The target is a TcpQ domain-containing protein from Gammaproteobacteria.

Target sequence: MPQVWTAEVGSTLRDSVEEWAKKARWRVIWAQEDLNYPIKAPLHFEGSFQEAIEQLFPLYDNAPRSFVVNGSEGSQSVLYVAERKKK

Starting nanobody, numbered sequentially along the chain: QLQLVETGGGLVKPGGSLRLSCVVSGFLGRLSTIAWVRQAPGKELEWVSSIMGNGGKTYYEDSVKGRFTISTDNAKNTLYLQMSSLKPEDTAVYYCARGPYGATDFLGYFPHWGQGTQVTVSS

Here is the predicted structure of the unmutated complex.
Amino acid sequence: MPQVWTAEVGSTLRDSVEEWAKKARWRVIWAQEDLNYPIKAPLHFEGSFQEAIEQLFPLYDNAPRSFVVNGSEGSQSVLYVAERKKK
Amino acid sequence: QLQLVETGGGLVKPGGSLRLSCVVSGFLGRLSTIAWVRQAPGKELEWVSSIMGNGGKTYYEDSVKGRFTISTDNAKNTLYLQMSSLKPEDTAVYYCARGPYGATDFLGYFPHWGQGTQVTVSS
Repeated sequence: MPQVWTAEVGSTLRDSVEEWAKKARWRVIWAQEDLNYPIKAPLHFEGSFQEAIEQLFPLYDNAPRSFVVNGSEGSQSVLYVAERKKK
Repeated sequence: QLQLVETGGGLVKPGGSLRLSCVVSGFLGRLSTIAWVRQAPGKELEWVSSIMGNGGKTYYEDSVKGRFTISTDNAKNTLYLQMSSLKPEDTAVYYCARGPYGATDFLGYFPHWGQGTQVTVSS
């Protein structure tokens, strides 16, 4: 059955991602401590953890500071989230 | 294991067209950027075009916009670059590369590269 992943107003993008990762047994490396956004509207996604991440981060493609996101599977799955560098 | 193999290069006259292919063995991951990058003789690598691995947004370097089209066929694990209105300055080795979601045009984010295919535009 597909899992449901939610983010609530009053939380942040980083807190939501870390909460989801904990449930999925993924570690998160969040490279820039000062890069975060408040959740402005309720979000919910269905699917795997990876599918939820794929739906979440495009919402921020046009943000003033946007992201690069890399997932690595292995003995410990790791999600790397960093600021996308501009030219 | 991930491999990228480019084909479709060749000699073409100015104004002509070519379609490059890049077969990605294994998996076109959803959290990824797939890009075309080129290197002309004696010059640095130049980003050309990118597409997000989930079949989504495309990006083009200004000098190729309107002339080149990037696309994928996920059923065949293949990336394409349709090139038209070719000019002598398009002469280069063309590489496909795979990097993380959001890499877009920043070559430092791309750890996986093909071996390249030569495109020569000459009279």

All structures and outcomes here are computed rather than measured, so real binding may differ.

What happens when the binder takes R30I in its CDR1 loop and Y109G in CDR3?

Prediction: The candidate ranks worse than the start. Originally, R30 lies against the target's E51 and E54, forming a salt bridge with E51, while Y109 rests on target V68 and hydrogen bonds to the backbone of E83 and K85. The candidate cannot be placed reliably, but isoleucine has no charge and glycine no side chain, so either loss could matter.

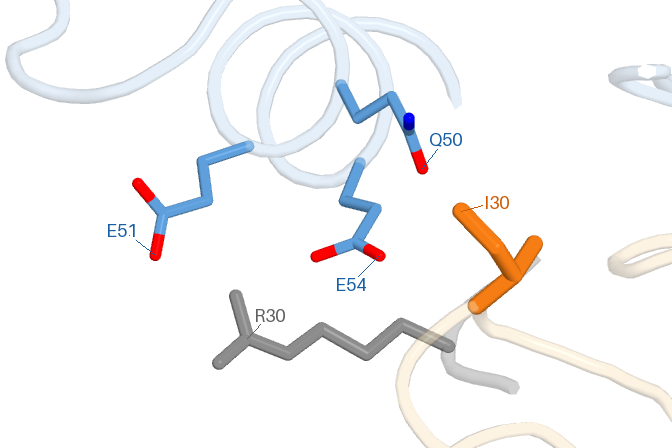
R30I is overlaid on the earlier pose near target Q50, E51 and E54, with the old side chain gray, the new one orange and target residues blue. In every panel, a dashed line is a polar contact in that particular model; a bond that most other predictions lack is treated as absent in the text.

How does the start respond to R30S with D105P in CDR3?

Prediction: It ranks far worse, and no dependable pose emerges. Serine cannot reproduce the salt bridge to target E51. Proline replaces an aspartate that leans on target K87, and it may also bend CDR3 unfavorably.

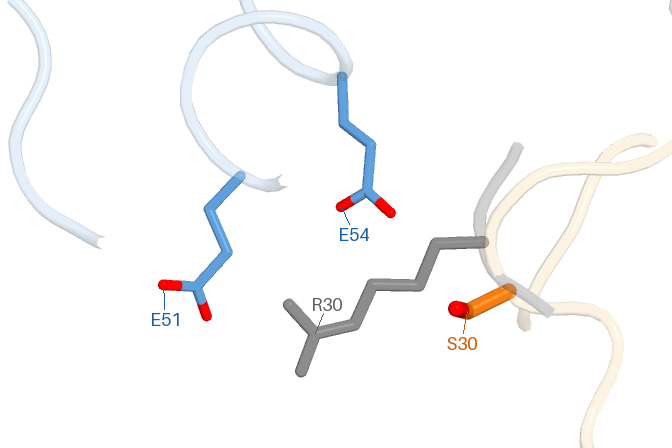
R30S is overlaid on the earlier pose beside target E51 and E54.

What about two aromatic side chains, G29F in CDR1 and D105W in CDR3?

Prediction: This candidate is expected to be a stronger binder and becomes the running best. G29 has no lasting contact, whereas F29 nestles among the target's W26, Q50, N70, G71 and L79. W105 keeps the contact with target K87 and adds K86.

The pose shifts too. Binder L31 reaches target V69 and Y101 settles against D61, while R30 stops resting on E51 and Y109 loses its bond to the K85 backbone. Burying a ring in a partly hydrophobic patch is a plausible benefit, though the two substitutions cannot be judged separately.

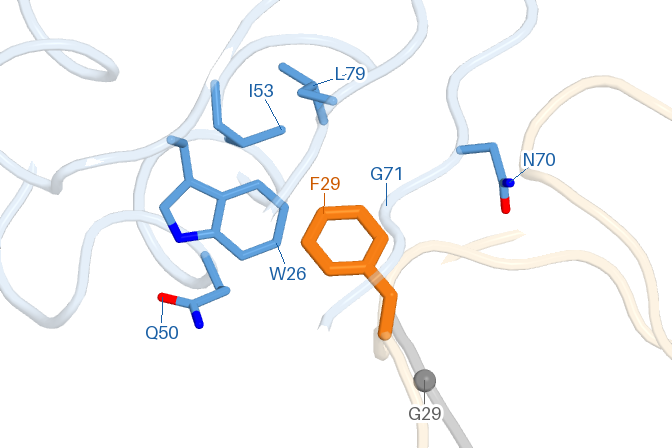
G29F is shown among target W26, Q50, I53, N70, G71 and L79, with the old binder laid onto the new pose.

Where do F29Y and, in CDR2, N54L leave the design?

Prediction: It ranks worse than the running best. Tyrosine adds only a hydroxyl, yet it holds none of F29's contacts steadily, perhaps because that polar group fits the patch poorly. Target E54 also loses a hydrogen bond from binder N54, which leucine cannot supply, and the salt bridge it has with R30 in the running best.

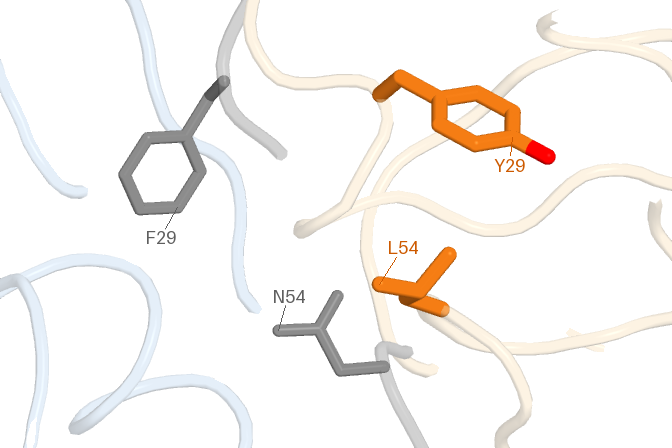
F29Y and N54L are shown with the old binder laid onto the new pose.

What comes of replacing both added rings, through F29L and W105Q?

Prediction: A much weaker binder is expected, with no clear position on the target. Leucine is still hydrophobic but offers less surface to the patch around target W26 and L79. Glutamine likewise lacks the broad face that tryptophan presents to target K86 and K87.

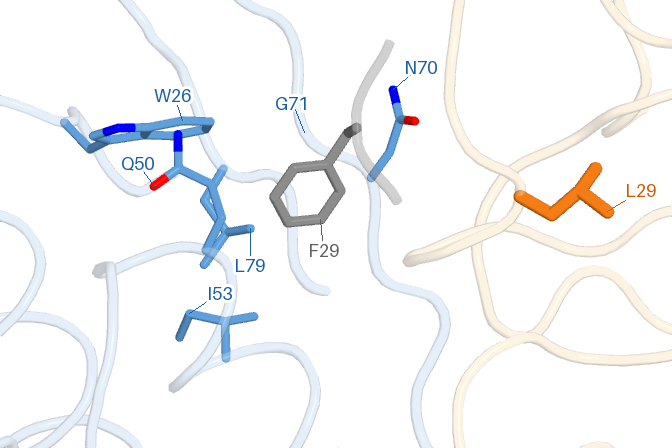
F29L is overlaid on the earlier pose among target W26, Q50, I53, N70, G71 and L79.

How does F29Y fare alongside a second CDR1 substitution, L31S?

Prediction: The pair ranks far worse. In the running best, L31 sits against the target's I53, E54 and V69, a partly greasy surface that a small, polar serine would probably cover poorly. That may compound the change at 29, although the new pose is too uncertain to tell.

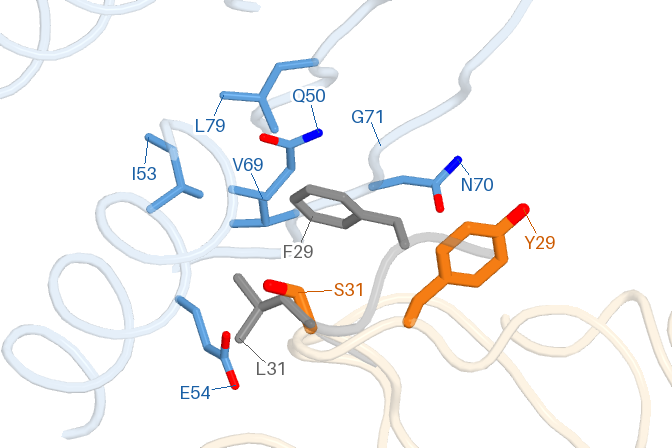
F29Y and L31S are overlaid on the earlier pose with target Q50, I53, E54, V69, N70, G71 and L79.

What follows from R30K together with W105G?

Prediction: This candidate ranks far worse. Lysine keeps the positive charge but only grazes target E54, where arginine makes a salt bridge. Glycine gives up the contacts with target K86 and K87. Binder Y109 regains its bond to the K85 backbone, but Y101 no longer presses against target D61.

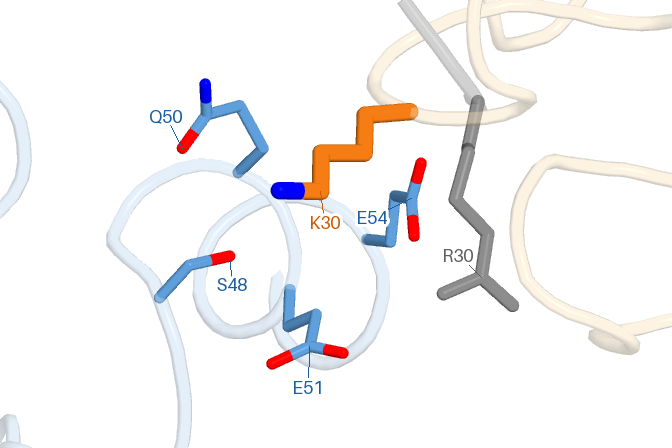
R30K is shown near target S48, Q50, E51 and E54.

What if two hydrophobic residues change shape, with L31M in CDR1 and F106W in CDR3?

Prediction: The result is expected to bind much more weakly, and its placement is unresolved. Flexible methionine replaces the branched leucine on target I53, E54 and V69, while a larger ring replaces the phenylalanine on K85. Shape may therefore matter at one or both sites.

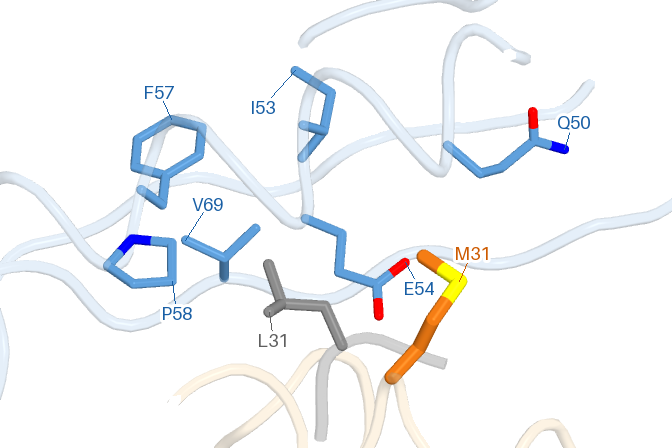
L31M is overlaid on the earlier pose with target Q50, I53, E54, F57, P58 and V69.

How do F106D and P111F, both in CDR3, compare with the running best?

Prediction: They rank better, and both are carried forward. Where F106 simply lies against target K85, D106 forms a salt bridge with it. P111 has no regular contact and F111 only brushes target N70, but binder R98 gains a hydrogen bond to that same asparagine. The benefit could come from charge pairing, an adjusted loop or both.

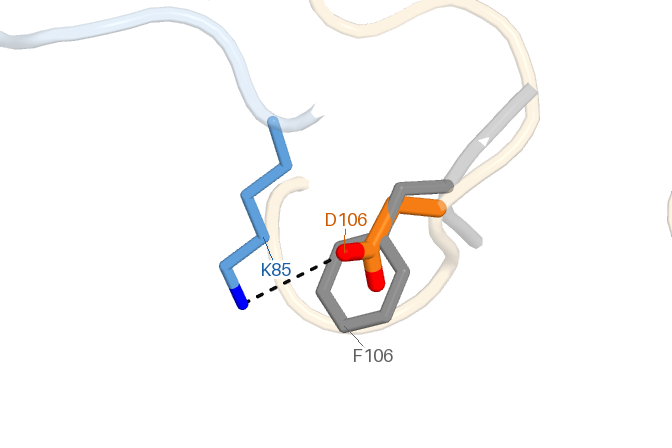
F106D is shown beside target K85.

What is the effect of M52S in CDR2 with W105D, which restores the starting aspartate?

Prediction: A stronger binder is expected, making this the running best. Serine drops methionine's faint contact with target R84, and D105 forms a salt bridge with that arginine in place of tryptophan's contacts with K86 and K87. R84 also gains a hydrogen bond from the backbone of binder A103 and contact with Y109. In CDR1, F27 reaches target S72.

In exchange, target K85 loses its salt bridge with D106 and its packing with Y109, and binder Y101 eases off D61. The cluster around R84 may outweigh these losses, and the smaller residue at 52 might leave room for it.

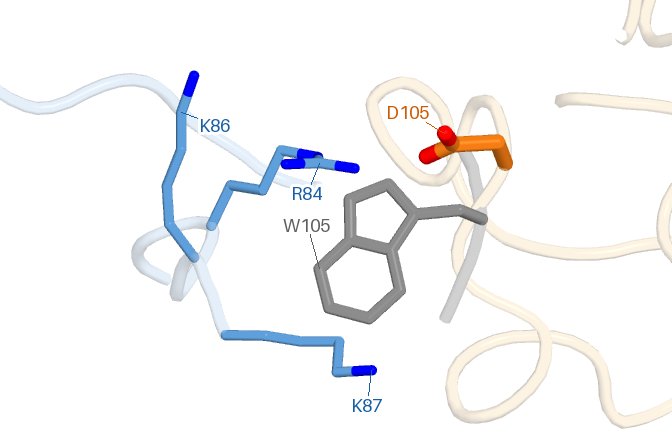
W105D is shown with target R84, K86 and K87.

What do P100I and D106Q do to CDR3?

Prediction: The candidate ranks far worse. Isoleucine touches target V68 and N70 just as proline does, so those contacts explain little. Q106 even improves on aspartate's glancing contacts, bonding to the target's K85 backbone and resting on K87. However, binder D105 switches its salt bridge from R84 to K87, A103 loses its bond to R84, and F27 leaves target Q50. The new contacts seem a poor trade for the hold on R84.

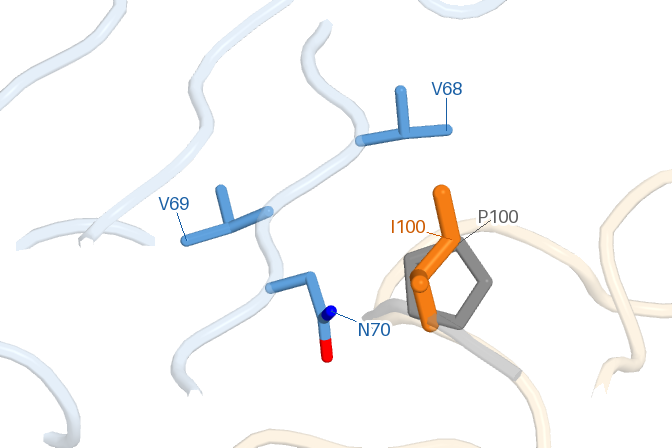
P100I is shown beside target V68, V69 and N70.

And what of P100N paired with Y109I?

Prediction: This pair ranks far worse, without a trustworthy pose. Both original residues lie on V68, in a target strand. Asparagine is more polar and flexible than proline, while isoleucine lacks the ring and hydroxyl with which tyrosine meets target R84 and the K85 backbone.

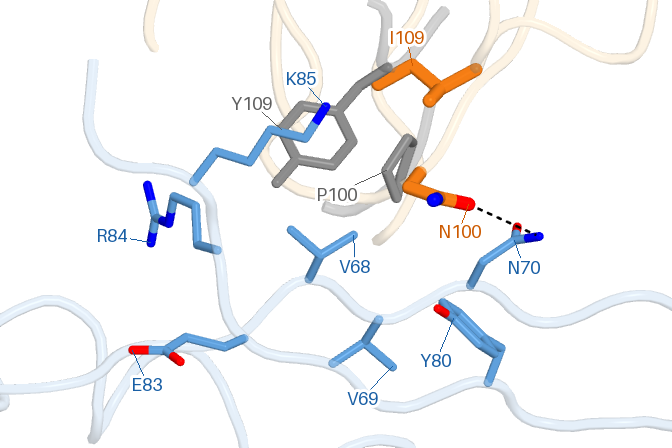
P100N and Y109I are shown with target V68, V69, N70, Y80, E83, R84 and K85.

How does Y109L do in combination with G56S in CDR2?

Prediction: Binding is expected to be much weaker. Neither residue at 56 engages the target consistently. L109 only skims target V68 and loses tyrosine's contacts with R84 and K85, while binder A103 and D105 also release R84. Tyrosine may help organize this whole corner, although an indirect effect of G56S remains possible.

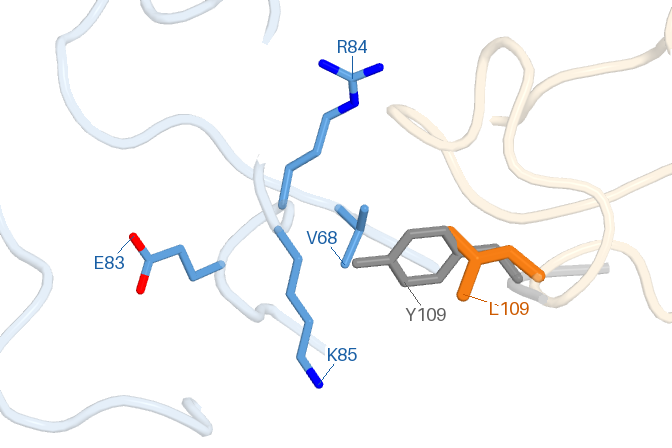
Y109L is shown with target V68, E83, R84 and K85.

What happens when F29L accompanies A103D in CDR3?

Prediction: The candidate ranks far worse and cannot be positioned with confidence. Leucine again removes the ring from the patch at target W26 and L79. Aspartate might seem a natural partner for target R84, but A103 bonds to it through the backbone, and a larger, charged side chain could disturb that arrangement.

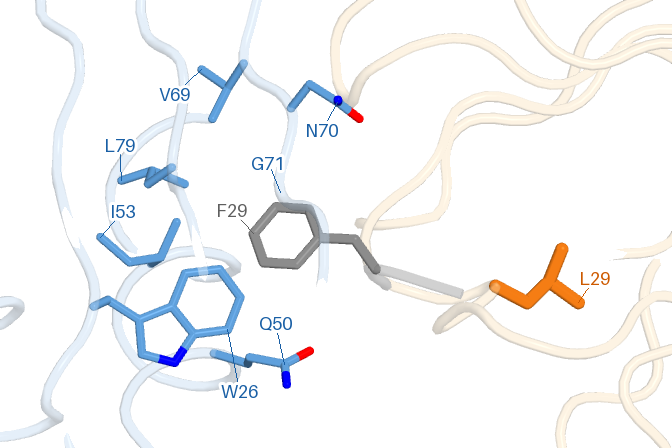
F29L is overlaid on the earlier pose among target W26, Q50, I53, V69, N70, G71 and L79.

What if A103D comes with Y101R instead?

Prediction: This too is expected to be a much weaker binder, with an uncertain pose. Y101 lies on target P58 and V69, hydrogen bonds to D61 and pairs backbone to backbone with V69. Arginine could in principle attract D61, but probably cannot mimic the ring's fit. A103D may share the responsibility.

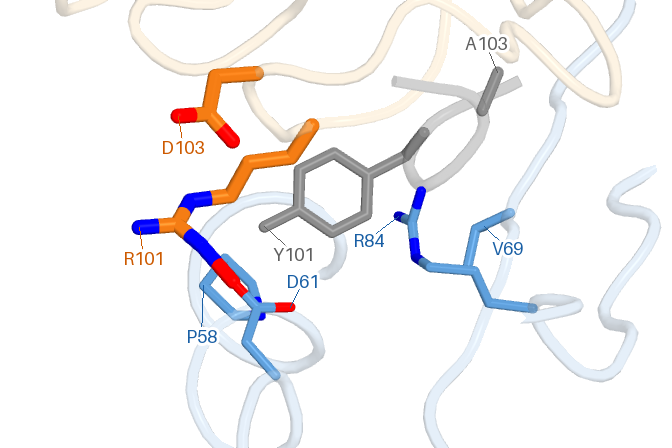
Y101R and A103D are shown with target P58, D61, V69 and R84.

How does the binder take two new charges, L31R in CDR1 and T104D in CDR3?

Prediction: It ranks far worse, and no convincing pose is found. By now L31 is surrounded by target I53, E54, F57, P58 and V69, a mostly nonpolar site where burying a charge is likely costly. T104 has only marginal contact with target R84, so its part is unclear.

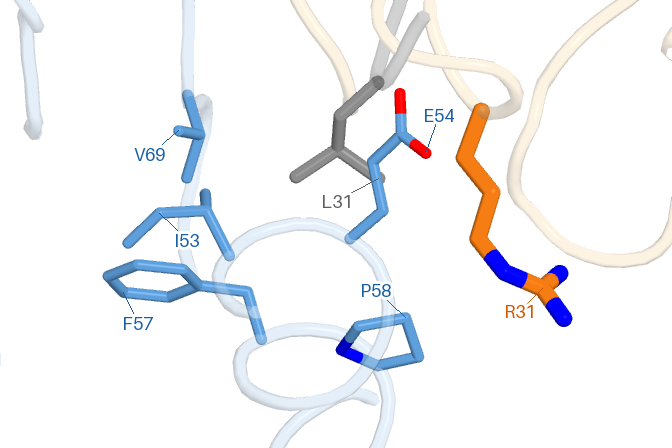
L31R is shown with target I53, E54, F57, P58 and V69.

The best design overall is the candidate that adds M52S and W105D. It ranks far better than the start, has a confidently predicted interface, and differs from the start by G29F, M52S, F106D and P111F.

Its sequence: QLQLVETGGGLVKPGGSLRLSCVVSGFLFRLSTIAWVRQAPGKELEWVSSISGNGGKTYYEDSVKGRFTISTDNAKNTLYLQMSSLKPEDTAVYYCARGPYGATDDLGYFFHWGQGTQVTVSS

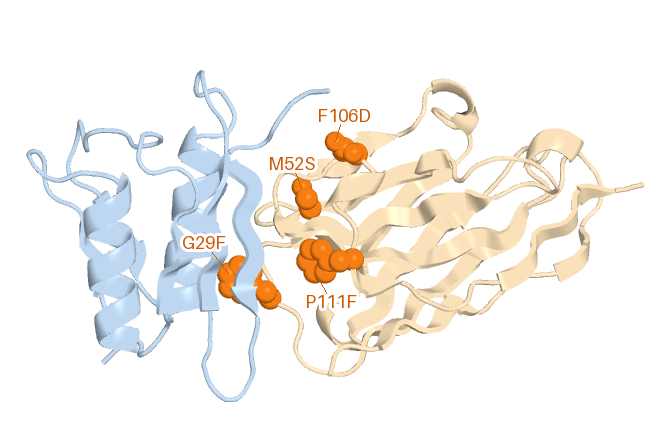
The whole final complex is shown with the target pale blue, the binder pale orange and the side chains that differ from the start as orange spheres.

Because substitutions come in pairs, the needs of each position are inferences. In CDR1, the predictions favor closely fitting hydrophobic side chains: phenylalanine at 29 against target W26 and L79, and leucine at 31 between the target's helix and V69. Nearby, they support keeping binder R30 and N54, polar residues suited to the acidic face of that helix.

In CDR3, they favor proline at 100 and tyrosines at 101 and 109 along the target strand around V68 and V69, with R98 bonding to target N70. They also favor surrounding target R84 with the backbone of G102 and A103, an aspartate at 105 and the ring of Y109. Binder S52, D106 and F111 accompany this arrangement with little direct contact.

The predictions argue against a hydroxyl or a smaller side chain at 29, polarity or charge at 31, aspartate at 103, and replacing P100, Y101 or Y109. Above all, they favor a binder that fills the hydrophobic patches while keeping CDR3 gathered around the target's R84.